Our target is an unannotated bacterial protein, or possibly a single domain of one.

Its sequence: MKVVIDKERCMMAGECCYNHPWLFAFGEDDYPEVLVSELTTEQQRKEARQSIQVCPSGAISIIE

The starting binder, an antibody Fv: VH: EVQLQQPGPVLVKPGASVRMSCKASGYTFTKYMMNWVKQSHGKSLEWIGIIGTKKGNPKYNQKFKGKATLTVDTSSSTAYMELNSLTSEDSAVYYCTRFSKYGKGIMVLDYWGQGTSVTVSS VL: DVVLTQTPLSLPVNIGDQASISCKSTKSFLSEGYPIFFDWYLQKPGQSPQLLIYLISKRFSGVPDRFSGSGSGTDFTLKISRVEAEDLGVYYCFQRYDTFTFGSGTKLEIK

Co-folded model of the target and the binder:
Amino acid sequence: MKVVIDKERCMMAGECCYNHPWLFAFGEDDYPEVLVSELTTEQQRKEARQSIQVCPSGAISIIE
Amino acid sequence: EVQLQQPGPVLVKPGASVRMSCKASGYTFTKYMMNWVKQSHGKSLEWIGIIGTKKGNPKYNQKFKGKATLTVDTSSSTAYMELNSLTSEDSAVYYCTRFSKYGKGIMVLDYWGQGTSVTVSS
Amino acid sequence: DVVLTQTPLSLPVNIGDQASISCKSTKSFLSEGYPIFFDWYLQKPGQSPQLLIYLISKRFSGVPDRFSGSGSGTDFTLKISRVEAEDLGVYYCFQRYDTFTFGSGTKLEIK
């Protein structure tokens, strides 16, 4: 399970970075970047699914 | 304390360009993005765009593409907006405003500069 | 794209009256598991805008409980239970799906 950010949709507001700082941080290009390449625990997967809900522009998705 | 300082009123001629500043203090400039908002006399607020404060990547309201150019200078904690090819339709107050973390996991526009009034007149 | 239309454009009131301001969106905002990023701002005469309500109905710090927000779908409402002189100014709804959009504005003024 991997989390991806669609930079075309992302408005750089930052809710993902502040709600889930273990998973997202602002990168050097101003956009959030995903800090964890592969989600290996059920708790990580649960929190990753919750992260979709905090993005107003719908920029966060999950790839199985 | 967070402050966004903008310059006072400017008078410019049609066809010219104007560049206005937004000097941030009281926080780490690169932690939050900066927004710009236009308020024409007798009209509502219009969002112009947002700019990232690390690399300076902007996103624009389509209406303002080609009219406004957003930049930042991270070393001076200052955001800039330039308006080109000015007409009377550009006469307005221009605000900078920051998304601020509030409560659990929400960003709000609660810090605003005092606005820069631009008057385009022949 | 998204247009936020407020009614009325001007709302004359007496101090102590109840006031109600409507904001209608051209796009329906989904609430199924997602926060609805819909806010209200007040701009008092000669001042910058200030946040009143966020996430439809939550009052920002220091906002009196006479202010309340509600709504869903395309229709949102700000109510003031008893207008005070400090409440006068222009009210704007605001949304930030895809782009950021302010409403057309409602001027609350004394009759």

The site includes a loop bearing M11, M12 and A13, helical residues E15, Y18 and N19, an acidic stretch from E28 to D30, and a patch around Q53, V54 and P56. Binder residues are marked HC or LC, for heavy or light chain, and numbered sequentially along each; unmarked residues are the target's. Every structure and outcome here comes from a computer prediction rather than an experiment. We compare each candidate with the parent, the best design so far.

## Candidate 1: LC F100Y

We begin with LC F100Y, in CDR-L3, which ranks about level with the parent. Both rings lie against target M11, and tyrosine's hydroxyl adds a hydrogen bond to its backbone. Meanwhile, HC T53 and HC K54 lose hydrogen bonds to target D30 and F26, perhaps offsetting the gain. The parent stays.

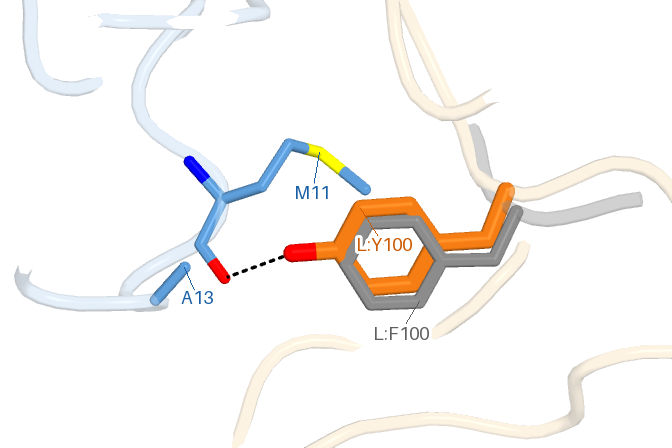
LC F100Y beside target M11 and A13, with the old side chain gray, the new one orange and the target blue. Dashes in these pictures mark polar contacts in a single prediction; the text follows the consensus of the predictions, so the two can differ.

## Candidate 2: HC Y32L and G52E

Pairing HC Y32L in CDR-H1 with HC G52E in CDR-H2 is predicted to impair binding severely. In the parent, the tyrosine rests on target Y18, and the glycine grazes M12 and D30. The candidate has no reliable pose. Losing the ring could hurt, as could putting an acid near D30; we cannot separate them.

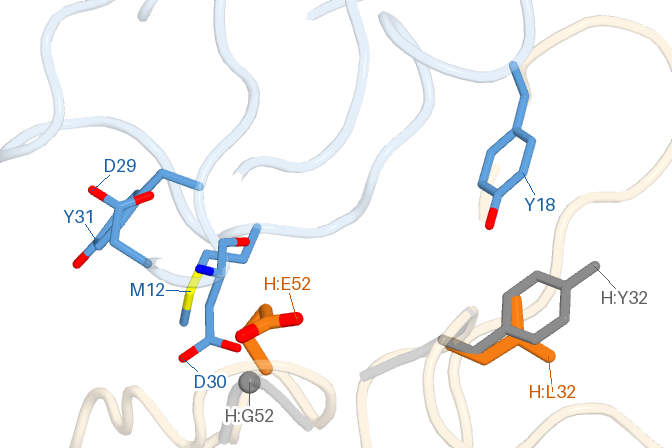
HC G52E and Y32L laid onto the parent's pose, near target M12, Y18 and D30.

## Candidate 3: HC G52N

With HC G52N alone, the predicted effect is strongly negative, and again no convincing pose emerges. Asparagine is neutral, so charge cannot be the whole story here. The neighboring residues hydrogen-bond to target D30 through their backbone, and glycine probably provides the room or flexibility this requires.

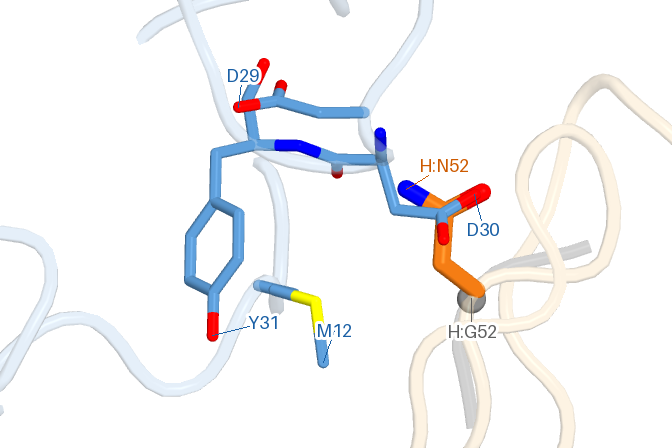
HC G52N laid onto the parent's pose, near target M12, D29 and D30.

## Candidate 4: HC Y32F and LC F100T

Next come HC Y32F and LC F100T, together predicted to bind more weakly. HC 32 loses its hydroxyl and its steady contact with target Y18. At LC 100, the short threonine no longer holds on to M11. Some heavy-chain hydrogen bonds also disappear, and either swap could be responsible.

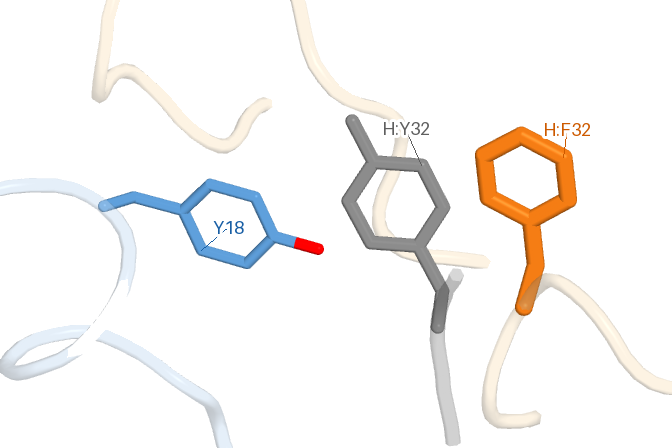
HC Y32F beside target Y18.

## Candidate 5: HC I50M

HC I50M, in CDR-H2, ranks lower. The isoleucine only brushes target M11 and M12, and with methionine the pose is uncertain. A branched side chain may support this loop better than a flexible one, but the contacts don't tell us.

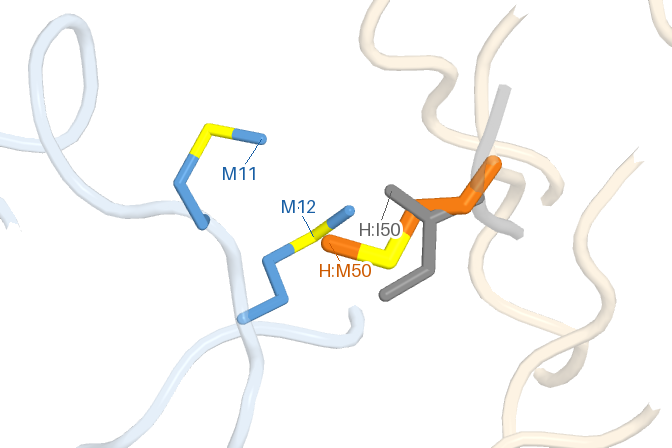
HC I50M near target M11 and M12.

## Candidate 6: HC K31D and G56R

Combining HC K31D and HC G56R is predicted to destabilize the complex greatly, leaving no dependable pose. The CDR-H1 lysine hardly reaches target Y18, while the CDR-H2 glycine bonds to D30 through its backbone. Arginine might distort that backbone, or the new aspartate might suit this acidic target poorly.

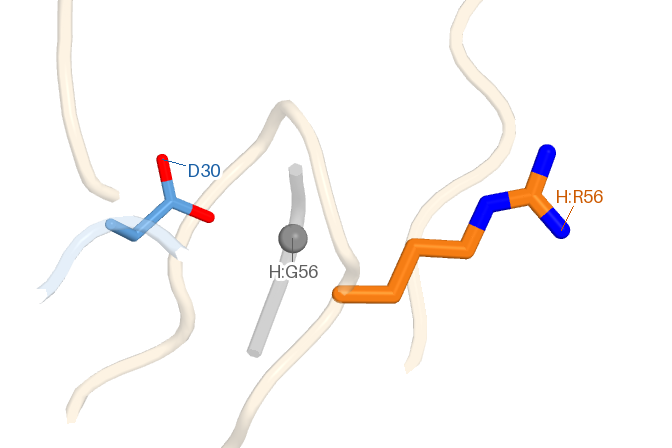
HC G56R beside target D30.

## Candidate 7: HC G105I

Moving to CDR-H3, HC G105I ranks far lower. The glycine's backbone hydrogen-bonds to target N19, and with isoleucine the model cannot settle on a pose. A bulky, branched residue probably crowds this approach or restricts the loop's shape.

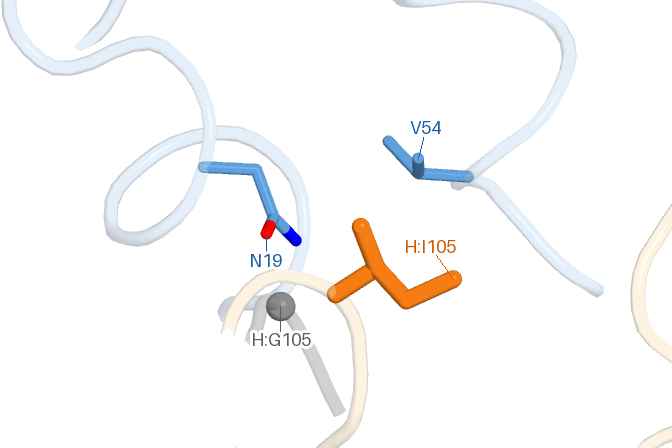
HC G105I near target N19 and V54.

## Candidate 8: HC K55R and LC F37W

For HC K55R with LC F37W, the predicted effect is negative. In CDR-H2, arginine trades lysine's packing on target D29 for contacts with E28 and D30, including a salt bridge to E28. In CDR-L1, tryptophan extends phenylalanine's contact with P56 to E15 and V54. However, HC T53, HC K54 and HC K59 lose hydrogen bonds, so the larger side chains may gain contacts at the expense of overall fit.

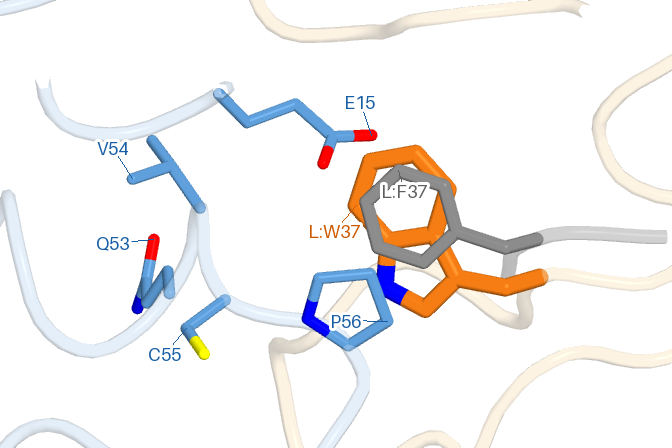
LC F37W beside target E15, V54 and P56.

## Candidate 9: HC G52L and I106V

HC G52L plus HC I106V is predicted to bind far more weakly, with no trustworthy pose. The CDR-H3 swap trims a side chain that just skims target E15. Leucine adds bulk near M12 and D30, making it the likelier cause given candidate 3, though it is not tested alone.

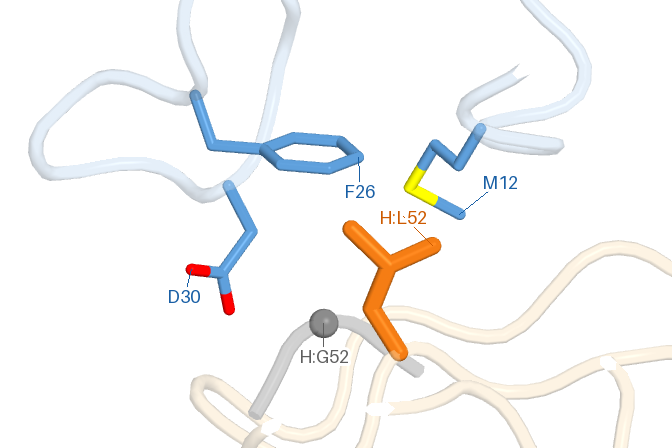
HC G52L near target M12, F26 and D30.

## Candidate 10: HC K55R and LC R96A

Now HC K55R joins LC R96A, and the pair is predicted to impair binding sharply. In the parent, the CDR-L3 arginine forms a salt bridge with target E15 and leans on P56; alanine offers neither the charge nor the reach. The pose becomes unreliable. Since candidate 8 keeps a pose with HC K55R, suspicion falls on the lost LC arginine, without proof.

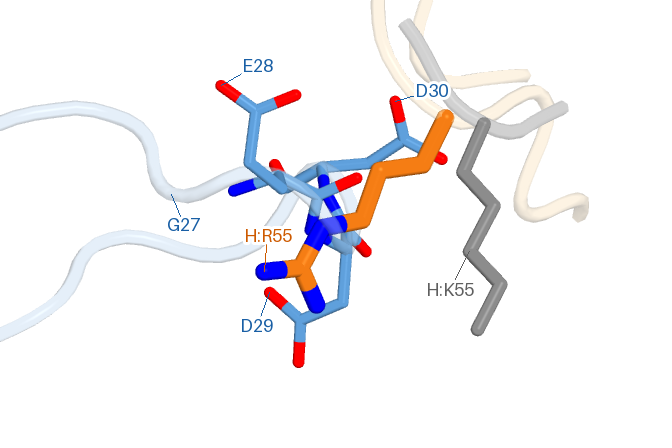
HC K55R laid onto the parent's pose, near target E28, D29 and D30.

## Candidate 11: HC K104G and LC D98E

Together, HC K104G and LC D98E are predicted to improve binding. HC 104, in CDR-H3, grazes target N19 before and after. LC 98, in CDR-L3, shifts its faint contacts from R9, M11 and S57 to M11, P56 and S57. Elsewhere, HC N57 gains contact with Y31, and LC P35 leaves Q53. These small changes don't explain the improvement, though glycine may relax the loop. Both swaps enter the new parent.

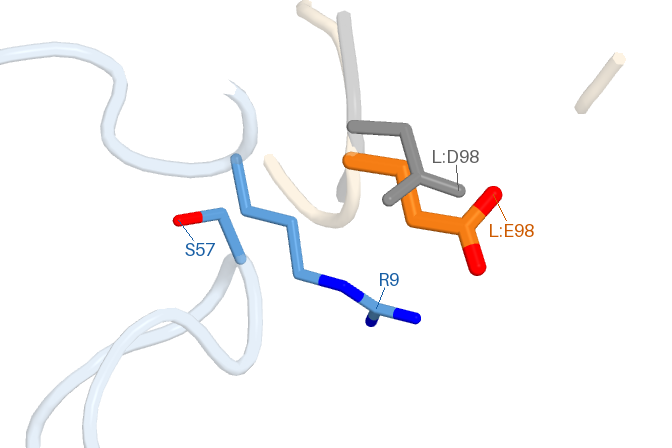
LC D98E near target R9 and S57.

## Candidate 12: HC G52T

On this parent, HC G52T ranks far lower and yields no credible pose. Even threonine seems too large beside target M12 and D30. Acidic, polar and hydrophobic replacements have all fared badly, which points to a need for glycine itself.

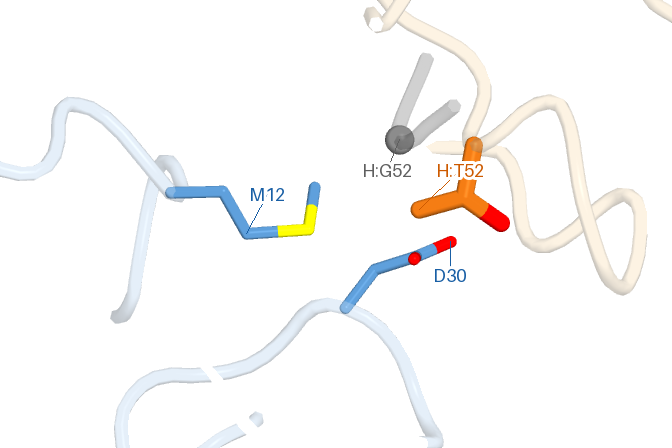
HC G52T near target M12 and D30.

## Candidate 13: HC M107N

HC M107N, in CDR-H3, is predicted to bind more tightly. Methionine nestles against target A13, E15 and Y18, with a backbone hydrogen bond to E15. Asparagine keeps all that and adds hydrogen bonds to E15, Y18 and the backbone of A13. A compact amide, able both to donate and accept, apparently satisfies polar groups that methionine merely covers. This becomes the parent.

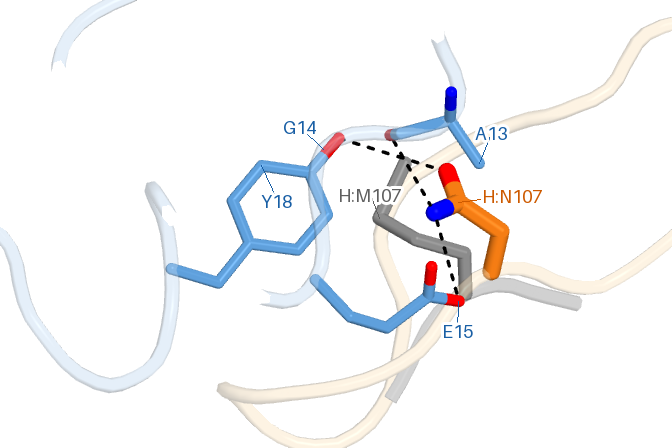
HC M107N among target A13, G14, E15 and Y18.

## Candidate 14: HC N107R

At the same position, HC N107R is predicted to destabilize the complex greatly. Arginine keeps the bond to target A13 but lies along G14 and F26, abandoning E15 and Y18. HC G105 also loses its bond to N19, and HC K101 its contact with Y18. Although its charge could complement E15, arginine appears too long to fit.

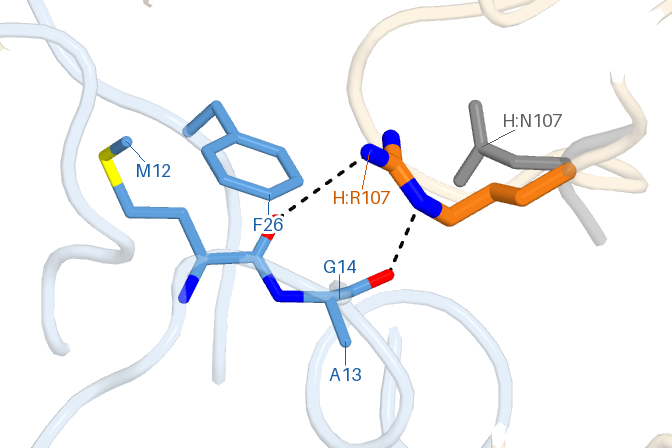
HC N107R near target A13, G14 and F26, with the parent laid onto the new pose.

## Candidate 15: HC T53I and N107H

With HC T53I and HC N107H, the predicted effect is strongly negative, and no firm pose remains. Isoleucine could disturb the CDR-H2 backbone where threonine bonds to target D30. Histidine's ring may be too big to reproduce asparagine's bonds to A13, E15 and Y18. Either could explain the drop.

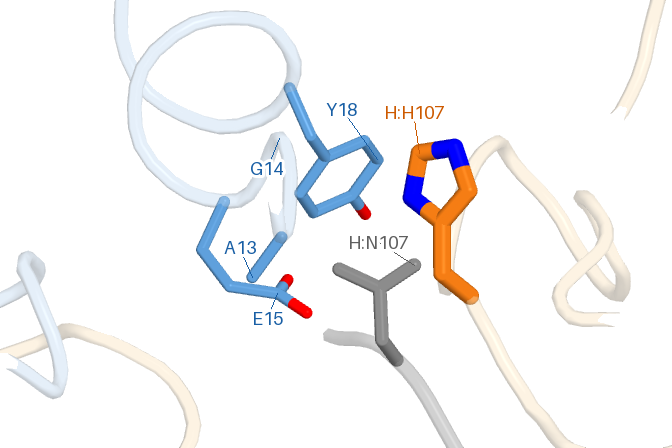
HC N107H near target A13, E15 and Y18.

## Candidate 16: LC P35V and F100Y

LC P35V with LC F100Y is predicted to stabilize the complex. In CDR-L1, the parent's proline has no steady contact, whereas valine sits against target V54 and forms a backbone-to-backbone hydrogen bond with Q53. Unlike proline, valine has a backbone NH to donate. Tyrosine keeps the contact with M11. Its neutral result in candidate 1 suggests valine matters more, but that was a different parent. Both swaps are kept.

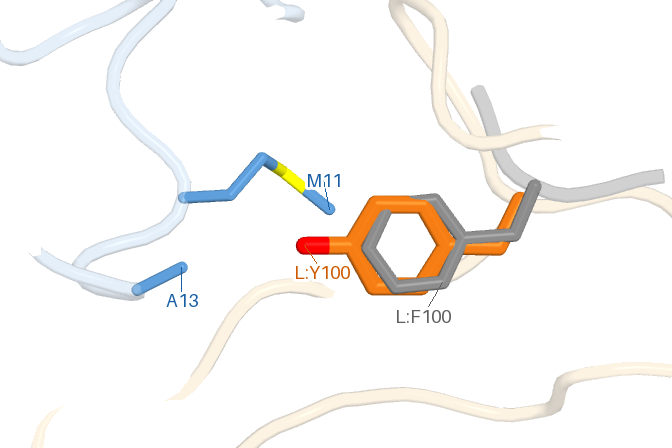
LC F100Y beside target M11 and A13.

## What the predictions favor

Candidate 16 is the overall best, carrying HC K104G, HC M107N, LC P35V, LC D98E and LC F100Y. It ranks far higher than the start, with a confidently modelled interface.

The final sequence: VH: EVQLQQPGPVLVKPGASVRMSCKASGYTFTKYMMNWVKQSHGKSLEWIGIIGTKKGNPKYNQKFKGKATLTVDTSSSTAYMELNSLTSEDSAVYYCTRFSKYGGGINVLDYWGQGTSVTVSS VL: DVVLTQTPLSLPVNIGDQASISCKSTKSFLSEGYVIFFDWYLQKPGQSPQLLIYLISKRFSGVPDRFSGSGSGTDFTLKISRVEAEDLGVYYCFQRYETYTFGSGTKLEIK

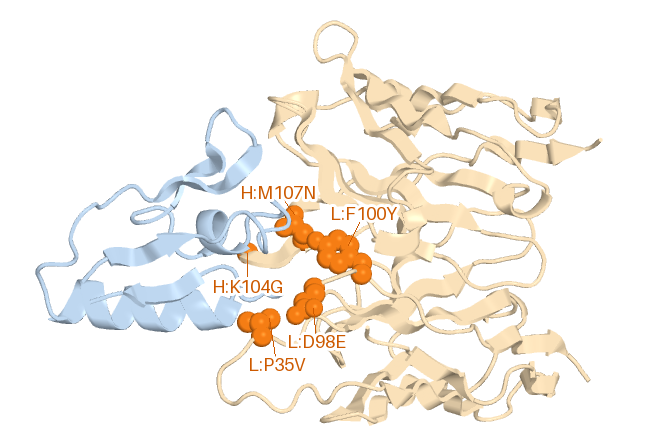
The final complex, with the target pale blue, the binder pale orange and side chains that differ from the start as orange spheres.

The predictions favor a binder that wraps target D30 in backbone hydrogen bonds from HC 53 through 57, with glycine at HC 52, while HC K59 bonds to the backbone of K7, E8 and C10. Around E15, Y18 and N19, they favor a small amide at HC 107, glycine at HC 105 and probably the salt bridge from LC R96. Target M11 seems to suit an aromatic ring at LC 100, and Q53 and V54 a small hydrophobic residue with a free backbone NH at LC 35.

They argue against any side chain at HC 52, bulk at HC 105 or 107, and methionine at HC 50. Above all, this target appears to want a close fit to its polar groups, which larger side chains can spoil even as they add contacts.